Biochemist: The target is a pyridoxamine 5'-phosphate oxidase family protein from Bacteroidota.

Target sequence: MKYISTKPEITKEMLSGMQGVIPSTLSTASKDGIPNVTFISQMFYVDSRHVALSFQFMNKTWRNLQENPVATAIITSPDTFSMWKVKLRYLEIQTEGPIFEQMEMQLMAITSMMKIKIDFVIKAALICKVESVEVIYEGE

Starting nanobody, numbered sequentially along the chain: EVQLVESGGGQVETGGSLRLSCQASGSTDGIGRMAWFRQRPGKEREFVATITKDHGLTTYGSSVKGRFTISRDNAKSTVYLQMNSLKPEDTAVYYCYAFEDVRESWGQGTQVTVSS

In silico complex, binder last:
């Protein structure tokens, strides 16, 4: 399988991989290059060039993004098992406002559909720009 | 900058229908997501519906799901809200919203009044 860099846009095929059925990974690094990796449950589609990440405050990922705003995520489609590497740039944090509210509503809809009993409380929306998208694996 | 102008508000009886329009003007190519919010008398603004430019993804507030439909005409830079089976609690000022490259734009609102 050959890596092919595509337009830095979230495609329709990627959307099912952003809802947390298969948790995405997110990699960040400090200003000194010390890496951190975590799982994220939701990558909220804002538009084809922007996503929002839901975070708890004051974790290592958040601290890394404050000093080095670049992150890399791996998104896996639960339908096809296609996999993408997405490079993100953190732009701003929102704890209220229109995108935060839309993100809350989508999360509540997803958790209700999946019969998840654990309440996910969104503390903030981290608005990120999509800088690159790379196909790692083309599934069925 | 993007300017948003709502229209189509008015008074209607319970069970009736209205269609709101929101036309975007200015630098509209970068608008990636549009939405409707509303503010009911004495309440805080609340989310109603949203639609994305690409892929046409829609999400609805729980109180309007199944009764309201959001749609978009990208060629006219216009978003619509079809409101069916209206109830008195739908009485509000309806605001159009647009997200454009992290900038947020709001319309001035259009009044919807649903009488008993």
């Amino acid at each position: 399988m050959k890596y092919i860099s595509t337009k830095p846009e979230i495609t329709k095929e990627m959307l099912s991989g952003m809802q947390g059925v298969i948790p995405s990974t997110l990699s960040t690094a400090s200003k000194d290059g010390i890496p951190n990796v975590t799982f994220i449950s939701q990558m909220f589609y804002v538009d084809s060039r922007h996503v929002a990440l839901s975070f708890q405050f004051m974790n290592k990922t958040w601290r890394n993004l404050q000093e080095n705003p670049v992150a890399t995520a791996i998104i896996t489609s639960p339908d096809t098992f296609s996999m993408w590497k997405v490079k993100l740039r953190y732009l701003e944090i929102q704890t209220e406002g229109p995108i935060f509210e839309q993100m809350e509503m989508q999360l509540m809809a997803i958790t209700s559909m999946m019969k998840i009993k654990i309440d996910f409380v969104i503390k903030a929306a981290l608005i990120c720009k999509v800088e690159s998208v790379e196909v790692i694996y083309e599934g069925e | 900058e993007v300017q948003l102008v709502e229209s189509g508000g008015g008074q209607v009886e319970t069970g009736g229908s209205l269609r709101l329009s929101c036309q975007a003007s200015g630098s509209t190519d970068g608008i990636g997501r549009m939405a409707w919010f509303r503010q009911r008398p004495g309440k805080e603004r609340e989310f109603v519906a949203t639609i994305t430019k690409d892929h046409g993804l829609t999400t609805y507030g729980s109180s309007v799901k199944g009764r309201f439909t959001i749609s978009r005409d990208n060629a006219k830079s216009t978003v619509y809200l079809q409101m069916n089976s209206l109830k008195p609690e739908d009485t509000a000022v309806y605001y159009c919203y647009a997200f454009e490259d992290v900038r947020e734009s709001w319309g001035q609102g259009t009044q919807v009044t649903v009488s008993s």

Structural biologist: Every structure and effect on binding here is a model's prediction, presumably a reasonable guess, but not a measurement.

Biochemist: One candidate has histidine in place of the nanobody's Ala35, which makes no stable contact, and isoleucine in place of Asp54, which hydrogen-bonds to target Ser48. Does that strengthen or weaken the complex?

Structural biologist: It weakens it greatly, by prediction, leaving no reliable binding arrangement. Histidine adds bulk and isoleucine removes a polar group; either could be responsible.

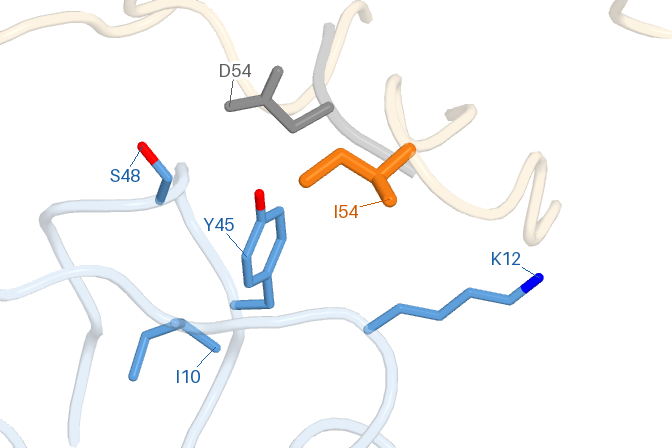
Isoleucine in place of Asp54 near target Tyr45 and Ser48, with the old side chain gray, the new one orange and target residues blue. Throughout, dashed lines are the polar contacts of just the one model drawn; some don't hold up in repeat predictions, and the text doesn't count them.

Biochemist: Take asparagine in place of Thr52, which rests against target Tyr45, and tryptophan in place of Glu104, which grazes target Gln94, Pro98 and Ile99. Is that a stronger or weaker candidate?

Structural biologist: Much weaker, it seems, since the model cannot place it confidently. Poorer packing against Tyr45 and crowding by tryptophan are both plausible.

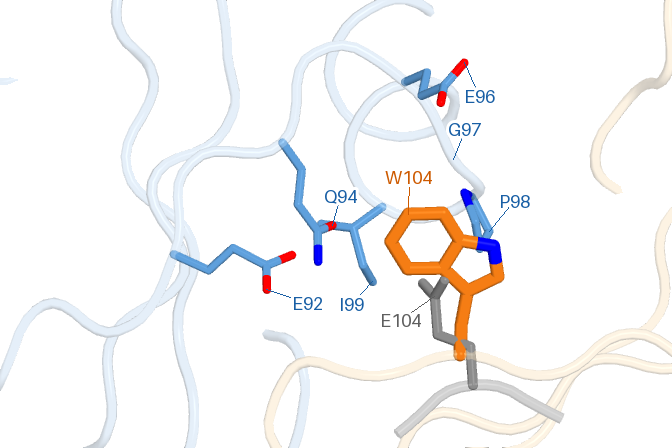
Tryptophan in place of Glu104, near target Gln94, Pro98 and Ile99.

Biochemist: His55 in CDR2 hydrogen-bonds to the backbone of target Ile10 and touches Thr11, Lys12 and Tyr45. With arginine in its place, would predicted binding be weaker than the parent sequence's, or stronger?

Structural biologist: Far weaker, most likely, and no convincing complex emerges. I suspect this patch prefers a ring to a long, positive side chain beside target Lys12.

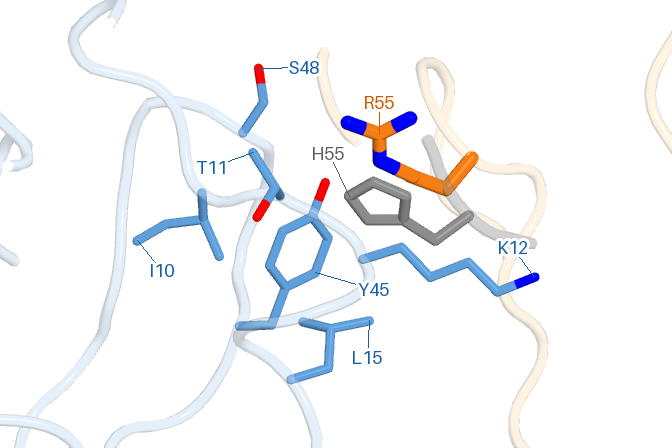
Arginine in place of His55, near target Ile10, Lys12 and Tyr45.

Biochemist: Phe99 in CDR3 lies against target Val46, His50 and Ile99. Is modelled binding enhanced by leucine in its place?

Structural biologist: No, predicted binding is sharply diminished, and the docking becomes uncertain. Leucine is hydrophobic too, but may not cover this surface as a flat ring does.

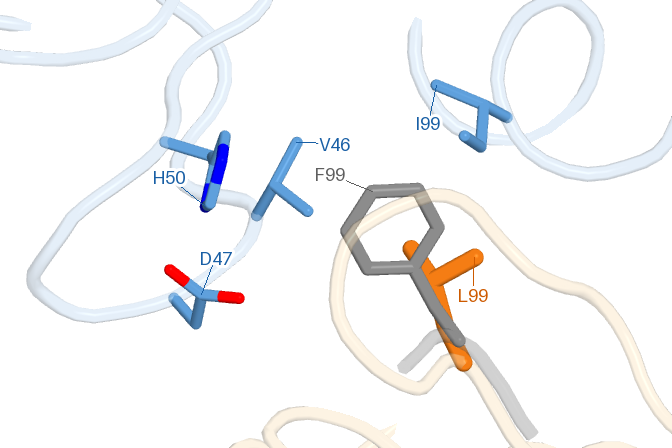
Leucine in place of Phe99, near target Val46, His50 and Ile99.

Biochemist: Arg33 in CDR1 touches target Phe44 and Val46, and hydrogen-bonds to Gln102 and the backbone of Tyr45 and Val46. With leucine in its place, plus phenylalanine in place of His55 beside target Lys12 and Tyr45, is weaker binding predicted?

Structural biologist: Yes, much weaker binding is predicted, without a trustworthy pose. Both positions lose hydrogen-bonding groups, so this candidate cannot separate their effects.

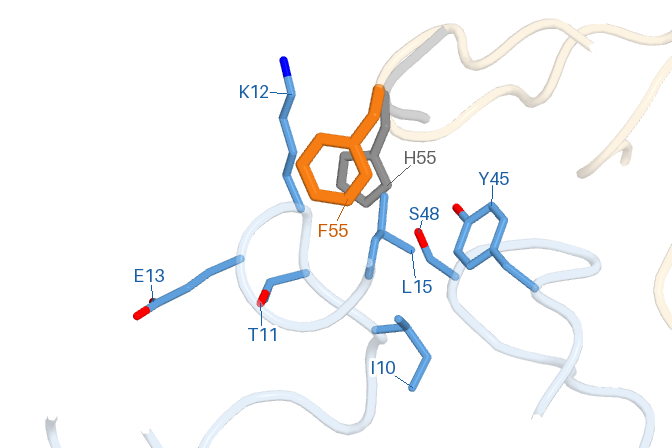
Phenylalanine in place of His55, overlaid on the parent's pose near target Lys12, Leu15 and Tyr45.

Biochemist: Does leucine in place of Arg33 alone, at that same hydrogen-bonding site, favour binding or disfavour it?

Structural biologist: It strongly disfavours it in the model, which finds no dependable fit. This mutation suffices to explain the previous result. Arginine can donate several hydrogen bonds to backbone carbonyls, and leucine's side chain none.

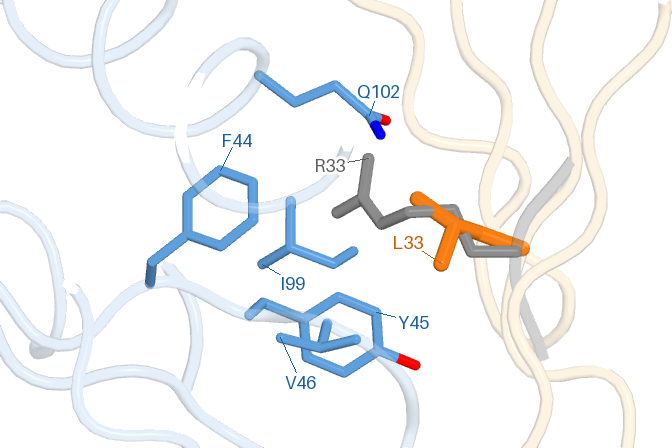
Leucine in place of Arg33, overlaid on the parent's pose near target Tyr45, Val46 and Gln102.

Biochemist: Does asparagine in place of Asp54, the partner of target Ser48, strengthen or weaken the complex?

Structural biologist: The prediction is a large weakening, with the placement in doubt. Asparagine is similar in size and can still hydrogen-bond, so the negative charge may matter.

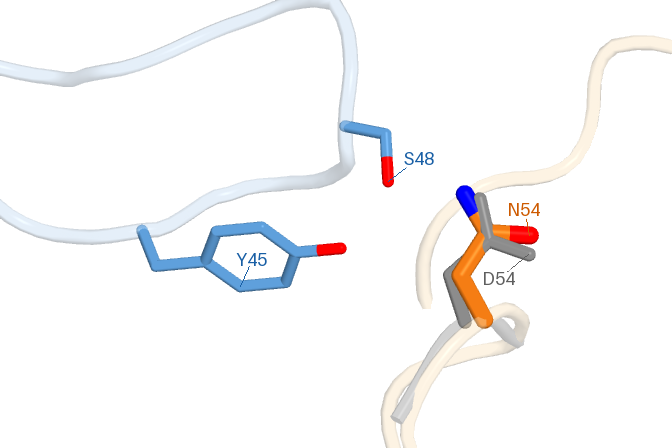
Asparagine in place of Asp54, overlaid on the parent's pose near target Tyr45 and Ser48.

Biochemist: Would valine in place of Arg33, facing the target strand at Tyr45 and Val46, make a stronger or weaker candidate?

Structural biologist: Far weaker, it seems, with no credible complex predicted. Like leucine, valine presumably lacks the reach and the donors this site needs.

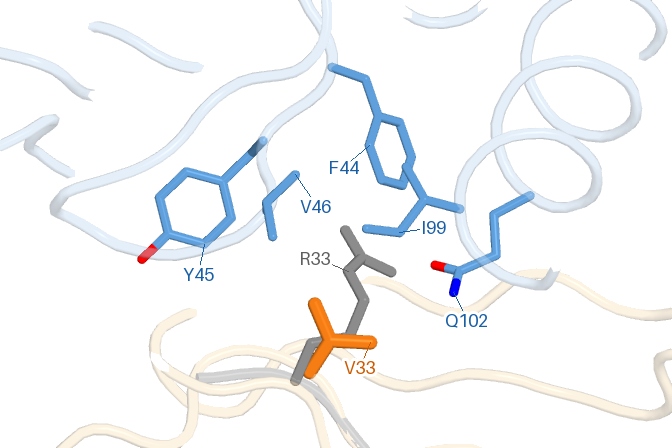
Valine in place of Arg33, near target Phe44, Val46 and Gln102.

Biochemist: In CDR2, Thr50 just brushes target Gln102, and Thr59 has no consistent contact. With valine in place of each, would predicted binding be weaker or stronger?

Structural biologist: Much weaker, most likely; the model settles on no pose. Those sparse contacts don't explain it, though one or both hydroxyls might support the nanobody's own structure.

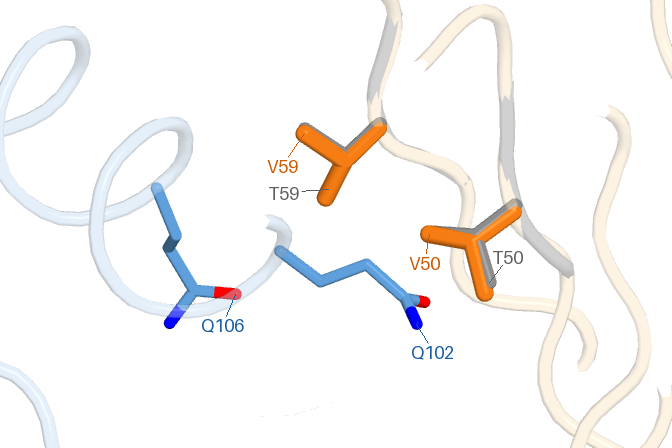
Valines in place of Thr50 and Thr59, overlaid on the parent's pose near target Gln102 and Gln106.

Biochemist: Val102 in CDR3 leans on target Ile127. Is modelled binding enhanced by glycine in its place?

Structural biologist: Yes, predicted binding is enhanced, and this becomes the parent sequence. Glycine only skims target His50, and the nanobody's His55 loses target Thr11. But its Phe47 gains a backbone hydrogen bond to target Glu101, while Thr50 and Thr59 meet target Gln102 and Met105. A smaller, more flexible residue may let the nanobody settle against that helix.

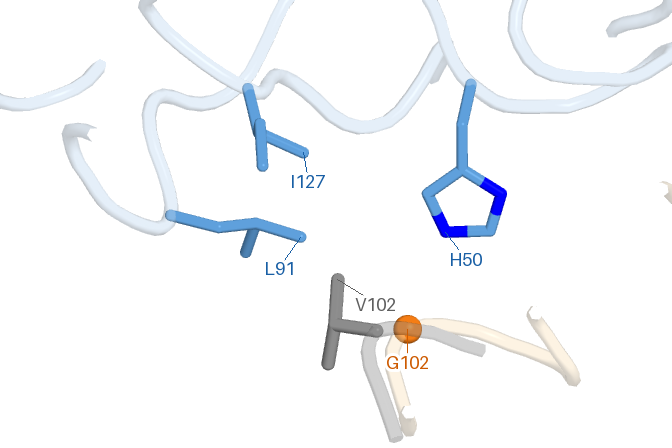
Glycine in place of Val102, near target His50, Leu91 and Ile127.

Biochemist: Arg103 in CDR3 makes no lasting contact. Is weaker binding predicted with lysine in its place?

Structural biologist: No, comparable binding is predicted, so arginine stays. Lysine keeps the charge and also stays clear of the target. The nanobody's Asp54 loses its hydrogen bond to target Ser48, suggesting that this bond alone doesn't explain aspartate's value.

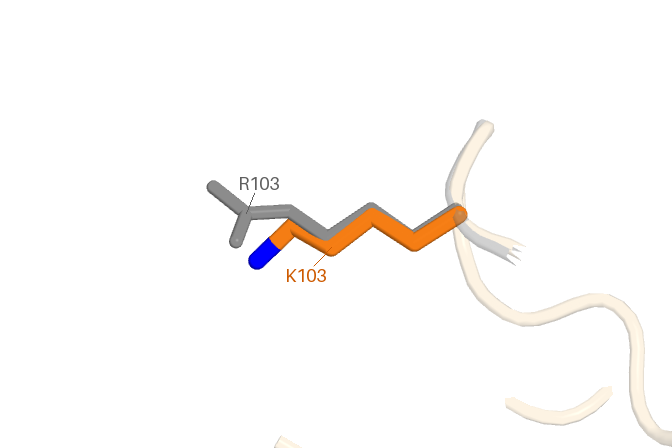
Lysine in place of Arg103, with no target residue close enough to draw.

Biochemist: Lys53 in CDR2 also has no regular partner on the target. Does arginine in its place favour binding or disfavour it?

Structural biologist: Neither, it seems from the prediction, and the parent sequence stands. Arginine makes no stable contact either, so there is probably little to gain or lose.

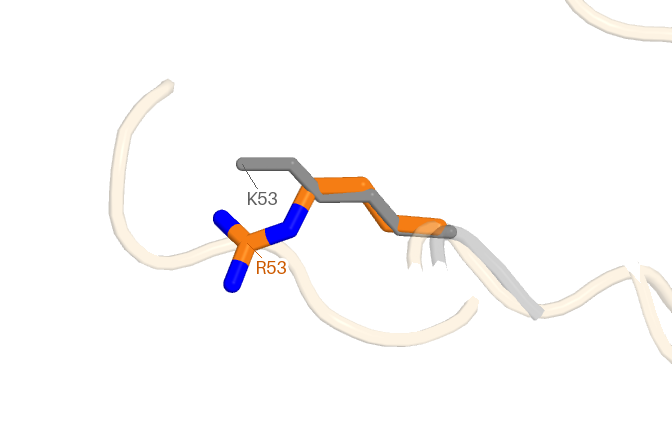
Arginine in place of Lys53, with no target residue within drawing range.

Biochemist: Does arginine in place of Gly102, which lightly touches target His50, strengthen or weaken the complex?

Structural biologist: It weakens the modelled complex severely, leaving no clear docking. Glycine outperforms valine, and arginine does worst, which suggests limited room.

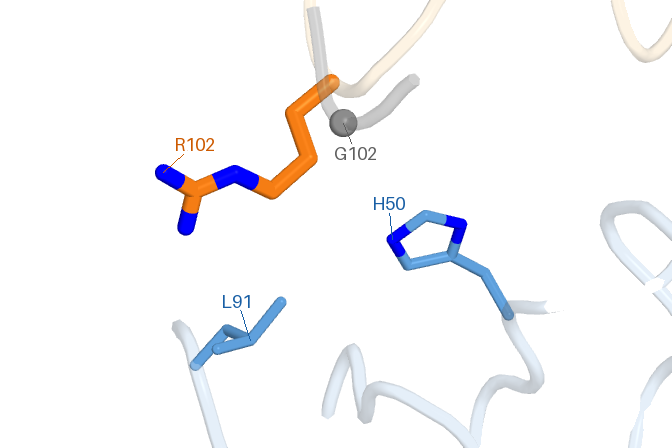
Arginine in place of Gly102, near target His50 and Leu91.

Biochemist: Would phenylalanine in place of Asp54, hydrogen-bonded to target Ser48, make a stronger or weaker candidate?

Structural biologist: Much weaker, it seems, and the model leaves its position unresolved. Every replacement here removes the carboxylate, which might shape CDR2 or complement nearby target Lys12.

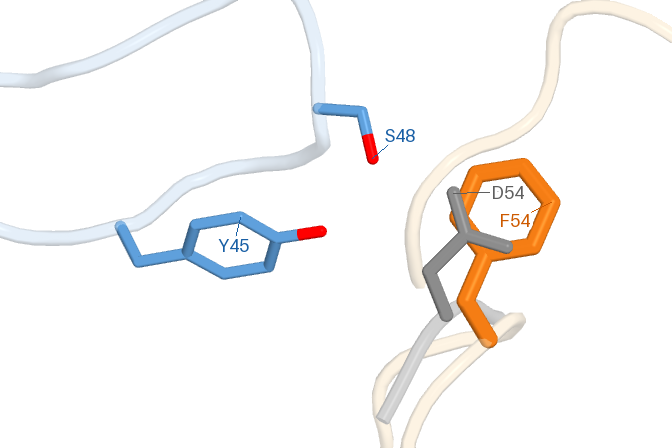
Phenylalanine in place of Asp54, overlaid on the parent's pose near target Tyr45 and Ser48.

Biochemist: Ala35 in CDR1 now grazes target Gln102. With serine in its place, would predicted binding be weaker than the parent sequence's, or stronger?

Structural biologist: Far weaker, most likely. Serine hydrogen-bonds to target Gln102, but the nanobody's Thr50 loses its contact there, and its Phe47 and Glu104 lose hydrogen bonds to target Glu101 and Gln94. Even a small addition may disturb the fit, costing more than the new bond provides.

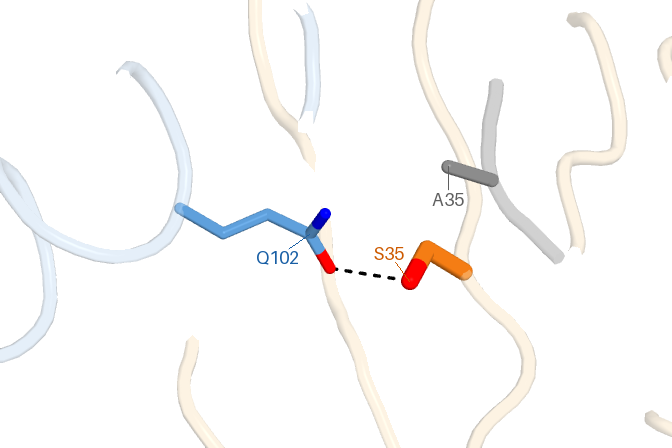
Serine in place of Ala35, beside target Gln102.

Biochemist: Phe99 now touches target Val46, Asp47, His50 and Ile99. Is modelled binding enhanced by methionine in its place?

Structural biologist: No, it is greatly diminished in the prediction. Methionine retains only Val46 and Ile99. New backbone hydrogen bonds link the nanobody's Asp54 to target Lys12, and its Asp101 and Gly102 to target Asp47. However, Arg33 loses its bonds to target Val46 and Gln102, and Thr52 leaves target Tyr45. Taken with leucine, this suggests the ring holds the wider interface in register.

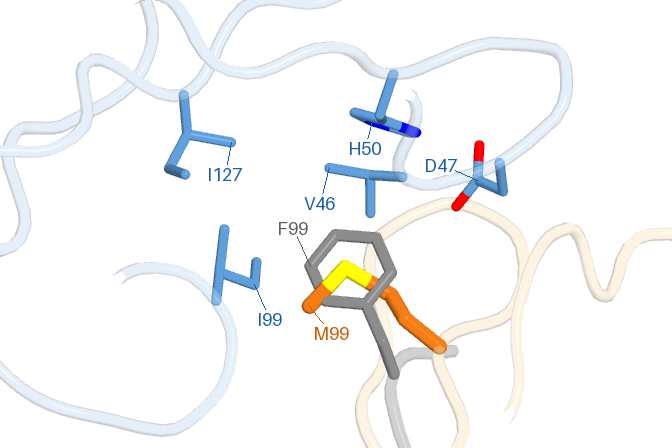
Methionine in place of Phe99, near target Val46, Asp47, His50 and Ile99.

Biochemist: Consider arginine in place of Lys53, which has no stable contact, with phenylalanine in place of His55, now against target Lys12, Leu15 and Tyr45. Is weaker binding predicted?

Structural biologist: No, better binding is predicted, and both mutations are kept. Arg53 still has no partner, while Phe55 keeps histidine's contacts and adds target Thr11. Since Arg53 alone makes little difference, phenylalanine probably supplies the gain, its more hydrophobic ring suiting Leu15 and Tyr45.

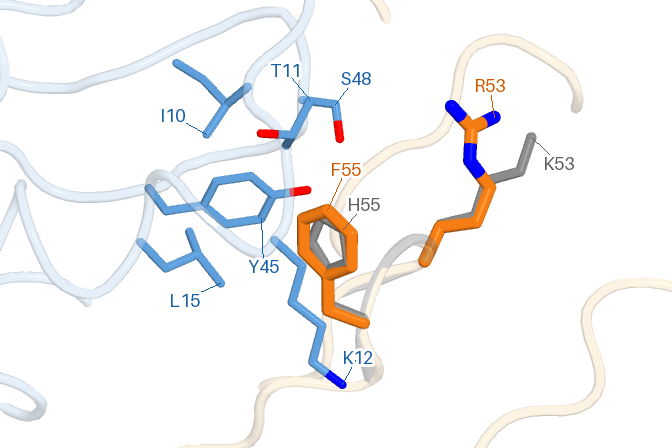
Phenylalanine in place of His55 and arginine in place of Lys53, with target Thr11, Lys12, Leu15 and Tyr45.

Biochemist: Which design is best overall?

Structural biologist: The one carrying Arg53, Phe55 and Gly102, with a confidently modelled interface and far better predicted binding than the start.

Final sequence: EVQLVESGGGQVETGGSLRLSCQASGSTDGIGRMAWFRQRPGKEREFVATITRDFGLTTYGSSVKGRFTISRDNAKSTVYLQMNSLKPEDTAVYYCYAFEDGRESWGQGTQVTVSS

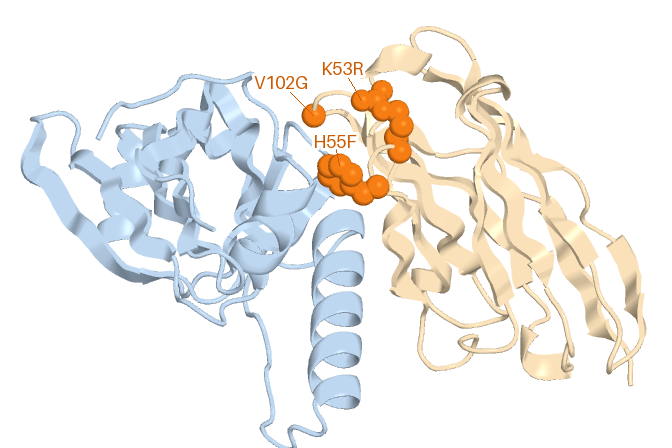
The whole final complex, with the target pale blue, the nanobody pale orange and side chains that differ from the start as orange spheres.

Biochemist: What does this target want from a binder?

Structural biologist: The predictions favour arginine at binder position 33, bonding to target Gln102 and the backbone of Tyr45 and Val46. They favour phenylalanine at 99, against target Val46, His50 and Ile99, and at 55, against target Leu15 and Tyr45. Aspartate is preferred at 54, and minimal side chains at 35 and 102.

The binder's Thr50, Thr52 and Thr59 seem worth keeping, though they are only mutated in pairs. Its framework residues Phe37, Phe47 and Trp106 line the target helix from Pro98 to Met105, but remain untested. Positions 53 and 103 accept lysine or arginine.

The predictions argue against aliphatic replacements at 33 or 99, arginine at 55 or 102, removing the charge at 54, and adding a hydrogen bond at the expense of the surrounding fit.